A binder for this site on the epsilon subunit of DNA polymerase III has to cope with mixed chemistry. Acidic and basic side chains lie among nonpolar ones, spread over helices and loops, so covering the hydrophobic surface risks taking water from polar groups that then need new partners. All structures and outcomes described here come from computation, and none from an assay.

The target sequence is: MREIILDTETTGISPDDGDRIVEIGCLEVEHQMPTGRTFQCYLNPERPMSQGATNITGISDAFLRDKPKFAEKVDDFLAFIGDSKLVMHNAPFDMGFLNHELALIGRPALGYDRVVDTLEIARTKFAGAKNDLNSLCRRFGVDNSGREKHGALLDSELLAEVYLELKGGRQPGLIFKQDRLDCNDQEIKQHTDTARPRRPEPLPSRLTQAEESAHQEFIKNLSAPSKWQATE

The starting binder, a nanobody numbered sequentially along its chain, is: ELQLVESGGGLVQAGGSLTVSCAASGDTFSITSMGWSRQAPGKERELVAEIFYSGTTLYADTVKGRFTISRDNAKNTLYLQMNSLKPEDTAMYYCAALEFYFGGEFDHWGQGTQVTVSG

Structure prediction before any mutation:
Amino acid sequence: MREIILDTETTGISPDDGDRIVEIGCLEVEHQMPTGRTFQCYLNPERPMSQGATNITGISDAFLRDKPKFAEKVDDFLAFIGDSKLVMHNAPFDMGFLNHELALIGRPALGYDRVVDTLEIARTKFAGAKNDLNSLCRRFGVDNSGREKHGALLDSELLAEVYLELKGGRQPGLIFKQDRLDCNDQEIKQHTDTARPRRPEPLPSRLTQAEESAHQEFIKNLSAPSKWQATE
Amino acid sequence: ELQLVESGGGLVQAGGSLTVSCAASGDTFSITSMGWSRQAPGKERELVAEIFYSGTTLYADTVKGRFTISRDNAKNTLYLQMNSLKPEDTAMYYCAALEFYFGGEFDHWGQGTQVTVSG
Repeated sequence: MREIILDTETTGISPDDGDRIVEIGCLEVEHQMPTGRTFQCYLNPERPMSQGATNITGISDAFLRDKPKFAEKVDDFLAFIGDSKLVMHNAPFDMGFLNHELALIGRPALGYDRVVDTLEIARTKFAGAKNDLNSLCRRFGVDNSGREKHGALLDSELLAEVYLELKGGRQPGLIFKQDRLDCNDQEIKQHTDTARPRRPEPLPSRLTQAEESAHQEFIKNLSAPSKWQATE
Repeated sequence: ELQLVESGGGLVQAGGSLTVSCAASGDTFSITSMGWSRQAPGKERELVAEIFYSGTTLYADTVKGRFTISRDNAKNTLYLQMNSLKPEDTAMYYCAALEFYFGGEFDHWGQGTQVTVSG
């Protein structure tokens, strides 16, 4: 099953207060494994970055000035995601921004029925624990040293690794009820006679400023505003 | 500012039922999930139940099948229906909310309502 790991960077935390998307990052996975296909764009938000967003992303107003507007990239974006499930960490944030941008240009909203929220999955599996992306990376041994890089595609790559672990890690509490012979069907498939990686190789880091990782973690886990639950 | 106020606690006999509720007021638009945690004397606080924006619910193993979490979005009120109560369910029950600003952990808590199960 084709799924799209998706993350956004924004000018701030509230589309209802006029904040806009400045980066979209998408990574295609099949059976939770990256295919190598990605979509990434920077967008001119037509407004200044907040100081917090600039500190976390390193993206300047000058850099964004010459980037396309959302309307210029929306068809490529929608073509890339198709009808696939959208995998996001703390999905109301990214969905709020995406649907705000779509509404501004008269396009239909993305439905929440296609959303896979990894924060919900993680809280179900690890009730009472920290379940932000950095905490999950540490729990699963995913290298997040490149998190100082503040790109939506980098964060989508990290989320893809975490998502694979979340899908494979849920079995201990359910192995007996599933009655399957393979309690690690996400990890080992012997039908090719070749050793498969236990998880995807980490992608190269784009930025290395360590001081931004704590701010990135805080800002990254913020969500979009008030209208997310008027789903009906 | 988001505020959470619990009510409905009290004394109940083992095997009985009780509903606790939590009224959320103030800036409720940021809430992505709400839940109940409990703390018995001398024990650590533990998650009891949670309900997400999607309607997805989760329950601690110790309460599955006996407790039901629900919410009324029009009233911004969270409920926990507790059936087949046991003495080990005796605890202070806290309402909590997860806001999308603070990724991953409950960031607002009520003052709690006491539930005592005798017998």

Each step modifies the running best and is judged against it. The first is F100N, in CDR3, and the variant ranks worse. In the starting design, binder Phe100 makes a backbone hydrogen bond to target Asn90 and rests against target Trp228. With asparagine, the binder cannot be placed reliably. The loss of a large nonpolar ring may matter, but there are no new contacts to support that inference, and the starting design stands.

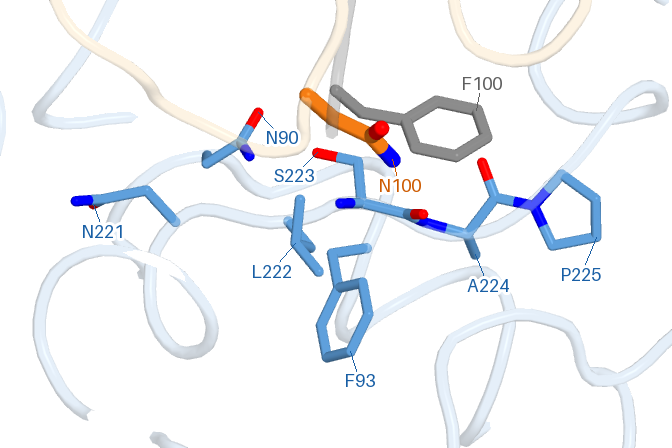
F100N, laid onto the earlier pose, with the old side chain gray, the new one orange and target residues, including Asn90 and Phe93, blue. In every panel, a dashed line is a polar contact in that particular model; the text counts only contacts that most of the models share.

With T32S+S54T+G104T, predicted affinity rises. In CDR1, Ser32 gives up the contact that Thr32 had with target Pro92. In CDR2, Thr54 keeps the serine's hydrogen bond to target Glu120 and, with its extra methyl group, also packs against that residue. In CDR3, Thr104 retains the glycine's backbone hydrogen bond to target Arg123 and gains contacts with target Leu119, Asn131 and Asp132. Added packing is a plausible cause, but the binder adopts a different pose and no substitution can be credited alone. All three enter the running best.

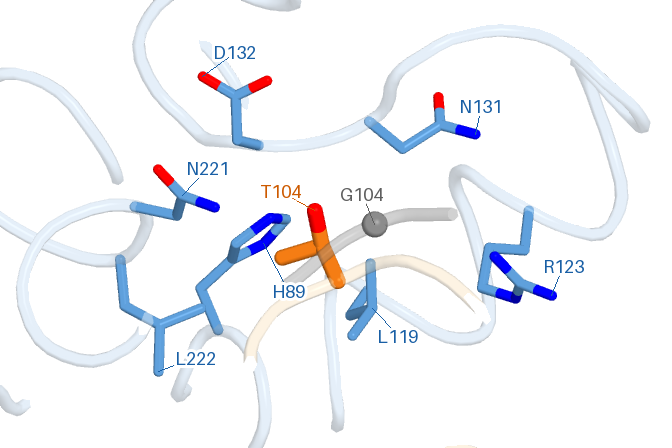
G104T, with target His89, Leu119, Arg123, Asn131 and Asp132.

The next step is T104D, and computed binding goes down. Binder Asp104 keeps the backbone bond to target Arg123, still touches target Asn131 and Asp132, and adds a hydrogen bond to the latter's backbone. However, it loses target Leu119 and brings its negative charge close to that of Asp132. The pose shifts, and binder Tyr101 leaves target Ser14. Repulsion and lost nonpolar contact probably outweigh the new bond, and threonine stays.

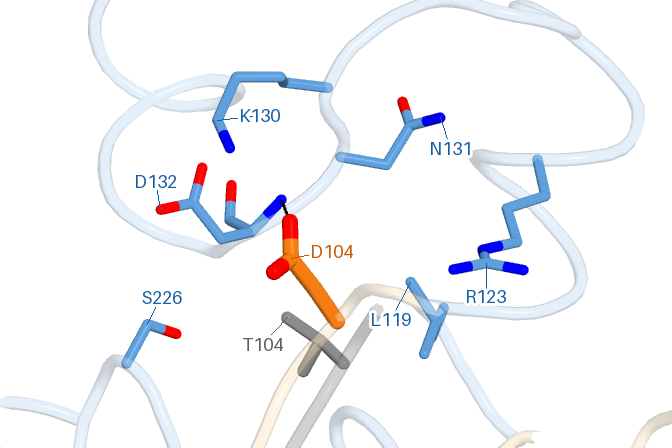
T104D, with the old binder laid onto the new pose, among target Leu119, Arg123, Asn131 and Asp132.

The combination F52M+F102Y+T104V ranks far worse. In the running best, Phe52 of CDR2 lies against target Glu120 and Arg123, and Phe102 of CDR3 against target Ile13, His215 and Phe218. The variant trades the first ring for a flexible chain, adds a hydroxyl to the second and removes the hydroxyl of binder Thr104. It has no dependable pose, so the damage cannot be assigned, and the set is dropped.

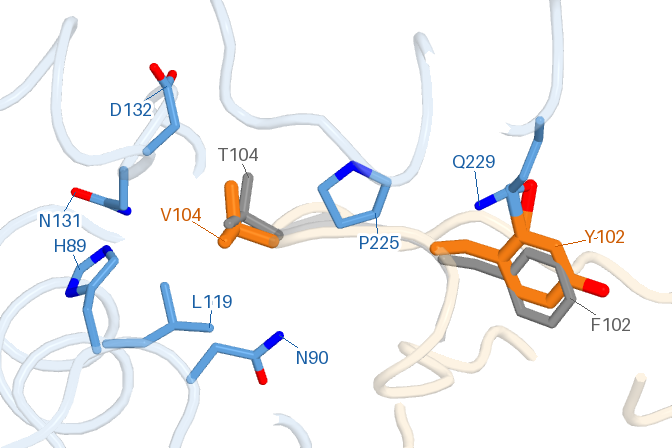
T104V and F102Y, with target His89, Asn90, Leu119, Asn131 and Asp132.

After Y53F, in CDR2, the design is predicted to bind more weakly. Either ring packs against target Pro92, Tyr112 and Asp117, but only tyrosine has a hydroxyl to hydrogen-bond with that aspartate. The pose also shifts, separating binder Phe100 from target Pro92 and Phe93, and binder Tyr101 from target Ser14. The bond therefore seems to help position the binder beyond CDR2 itself. Tyr53 is retained.

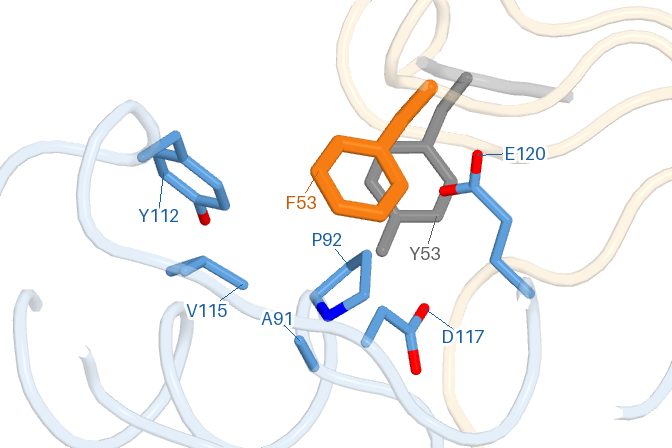
Y53F, with target Pro92, Tyr112, Asp117 and Glu120.

Y101R, in CDR3, sends computed binding sharply up. The contacts do not explain this, since the arginine touches target Ile13 and Ser14 just as the tyrosine did, although the pose shifts. A positive charge may suit a target loop that also carries Asp16, but no salt bridge is seen. Arg101 joins the running best.

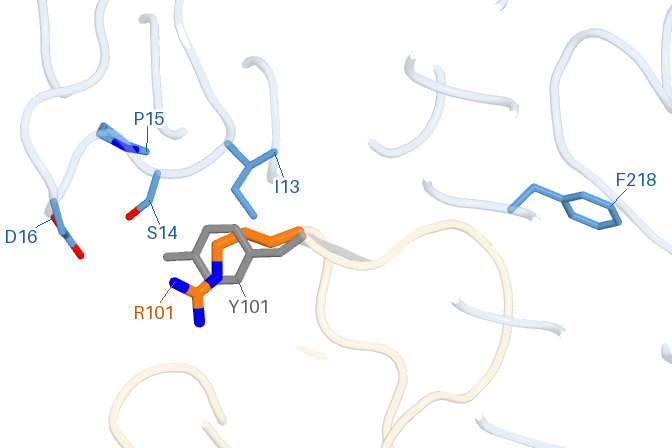
Y101R, with target Ile13, Ser14, Pro15 and Asp16.

At the neighboring position, F100P brings a large rise in predicted affinity. In a shifted pose, binder Pro100 preserves the backbone hydrogen bond to target Asn90 and the contact with target Pro92, while giving up target Phe93. Since it gains no new partner, the benefit may be conformational: proline restricts the backbone and could hold CDR3 in a shape suited to the Asn90 bond. The substitution is carried forward.

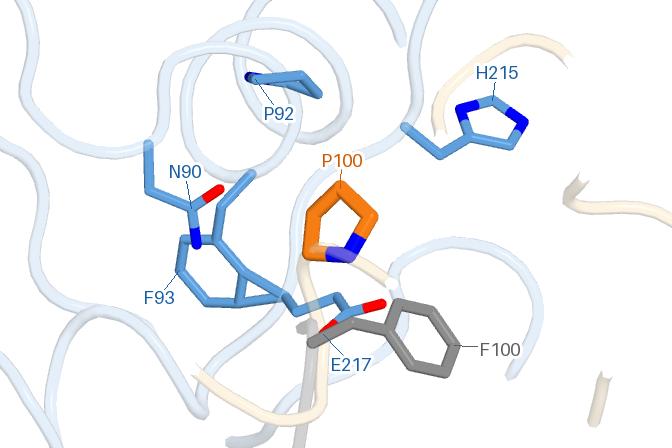
F100P, with target Asn90, Pro92 and Phe93.

F102Y on its own leaves computed binding about the same. By now binder Phe102 has no persistent partner on the target. Tyrosine reaches target Ile13 as the pose shifts, but the contact brings no evident advantage, and the running best keeps phenylalanine.

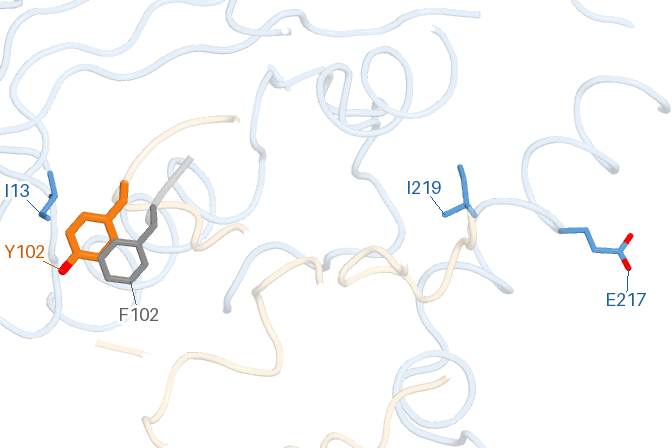
F102Y, with target Ile13, Glu217 and Ile219.

With P100Q, predicted affinity falls steeply. Binder Gln100 only grazes target Ile13 and Asn90, and both the backbone bond to Asn90 and the packing against target Pro92 disappear. In the altered pose, binder Leu98 also loses target Arg123. Like the earlier asparagine, glutamine offers neither a nonpolar ring nor proline's restraint, which may be why both fare poorly. Pro100 remains.

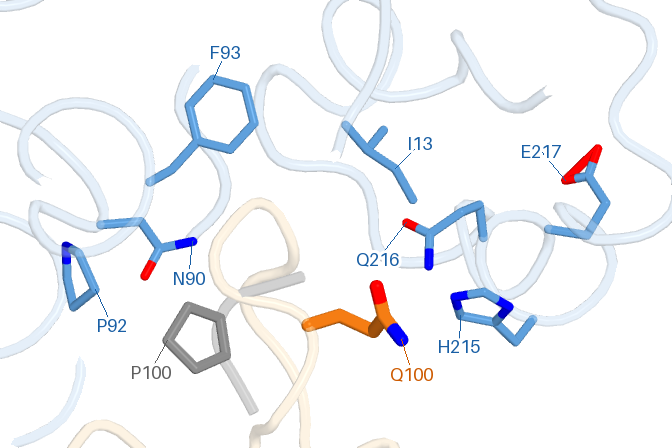
P100Q, with target Ile13, Asn90, Pro92 and Phe93.

The CDR1 substitution S30Q ranks about level with the running best. Binder Ser30 has no lasting contact, whereas the longer glutamine meets target Phe218 in a shifted pose. This contact lies outside the main site and apparently adds little, so serine is kept.

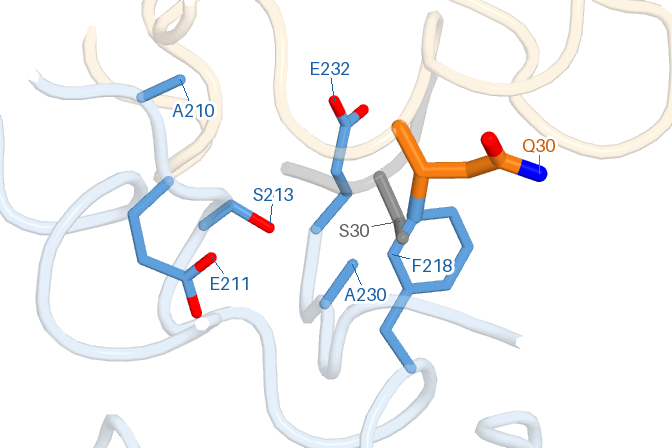
S30Q, with target Glu211, Ser213 and Phe218.

The variant T54H+R101I+G103W is predicted to bind far more weakly. It replaces the binder threonine that bonds to target Glu120, removes the charge from the residue touching target Ile13, and puts a bulky indole where Gly103 of CDR3 only brushes target Asn90. Lost polar interactions or crowding could each be responsible, but the changes come together and yield no trustworthy pose. None is adopted.

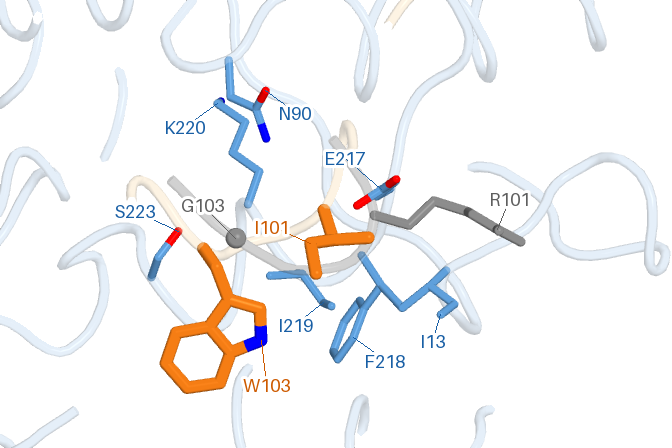
R101I and G103W, laid onto the earlier pose, with target Ile13, Asn90, Glu217 and Phe218.

R101Y restores the original residue, now beside binder Pro100, and the design ranks worse. The tyrosine settles against target Pro15 and Phe93 instead of the arginine's partner, target Ile13. As the pose moves, binder Glu105 packs against target Lys130 but also approaches the like charge of target Asp132, which may contribute to the loss. Arginine is thus favored with either phenylalanine or proline before it, and it stays.

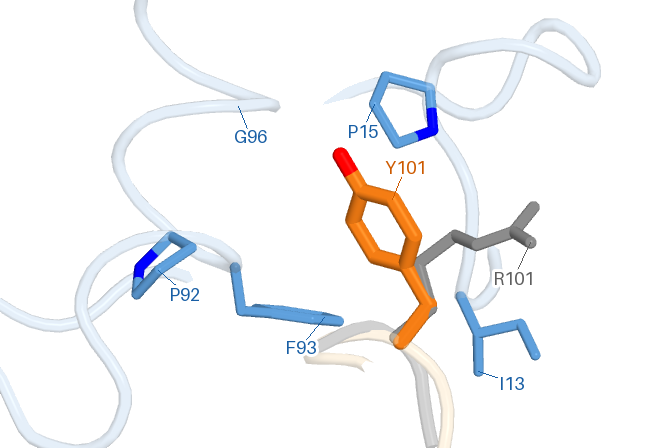
R101Y, with the old binder laid onto the new pose, among target Ile13, Pro15, Pro92 and Phe93.

Computed binding goes far down with S30F+Y53M+G103Y. Methionine removes both the ring that binder Tyr53 sets against target Pro92 and Tyr112 and its hydrogen bond to target Asp117. Aromatic rings also replace binder Ser30 and Gly103, which have little or no contact with the target. The earlier Y53F result makes position 53 a likely contributor, but no reliable pose emerges and its share is unknown. The running best is unchanged.

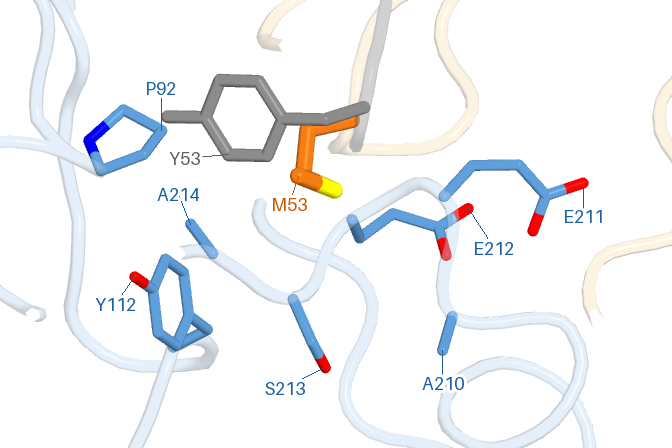
Y53M, laid onto the earlier pose, with target Pro92 and Tyr112.

For P100K+F102G+T104D, predicted affinity falls by a wide margin. Lysine replaces the binder proline that engages target Asn90 and Pro92, glycine replaces a phenylalanine with no steady partner, and aspartate replaces the threonine lying against target Leu119 and Asp132. The new pose is too uncertain to interpret. A looser CDR3 and charge repulsion would fit the earlier single substitutions, though neither is isolated here, and the variant is discarded.

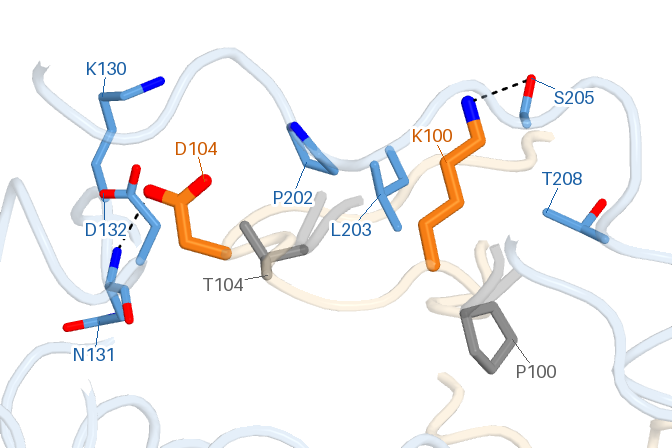
T104D and P100K, with target Lys130, Asn131 and Asp132.

The best design overall carries T32S+S54T+F100P+Y101R+G104T. It ranks far better than the start, and its interface is predicted with confidence.

Its sequence is: ELQLVESGGGLVQAGGSLTVSCAASGDTFSISSMGWSRQAPGKERELVAEIFYTGTTLYADTVKGRFTISRDNAKNTLYLQMNSLKPEDTAMYYCAALEPRFGTEFDHWGQGTQVTVSG

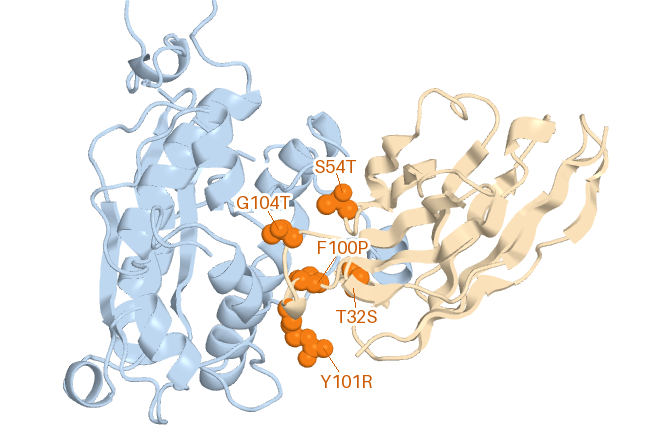
The whole final complex, with the target pale blue, the binder pale orange and the side chains that differ from the start as orange spheres.

The predictions favor a binder that meets the target's helical residues with both packing and matched polar groups. In CDR2, this means a tyrosine at 53, with its ring on target Pro92 and Tyr112 and its hydroxyl bonded to target Asp117, and small hydroxyl side chains at 54 and 56 for target Glu120. Binder Glu50 forms a salt bridge with target Arg123, against which binder Phe52 and Leu98 also pack, while binder Leu58 covers target Thr124 and binder Glu105 pairs with target Lys130. Of these positions, only 53 is tested alone, so the others rest mainly on modelled contacts.

In CDR3, the predictions favor proline at 100 beside target Asn90 and Pro92, arginine at 101 against target Ile13, and a small neutral residue such as threonine at 104 between target Leu119 and Asp132. Binder positions 30 and 102 accept the single substitutions tried without benefit. The predictions weigh against polar amides at 100, a negative charge next to target Asp132 and removal of the hydroxyl at 53. Large rings at binder position 103 also warrant caution, although they appear only alongside other substitutions.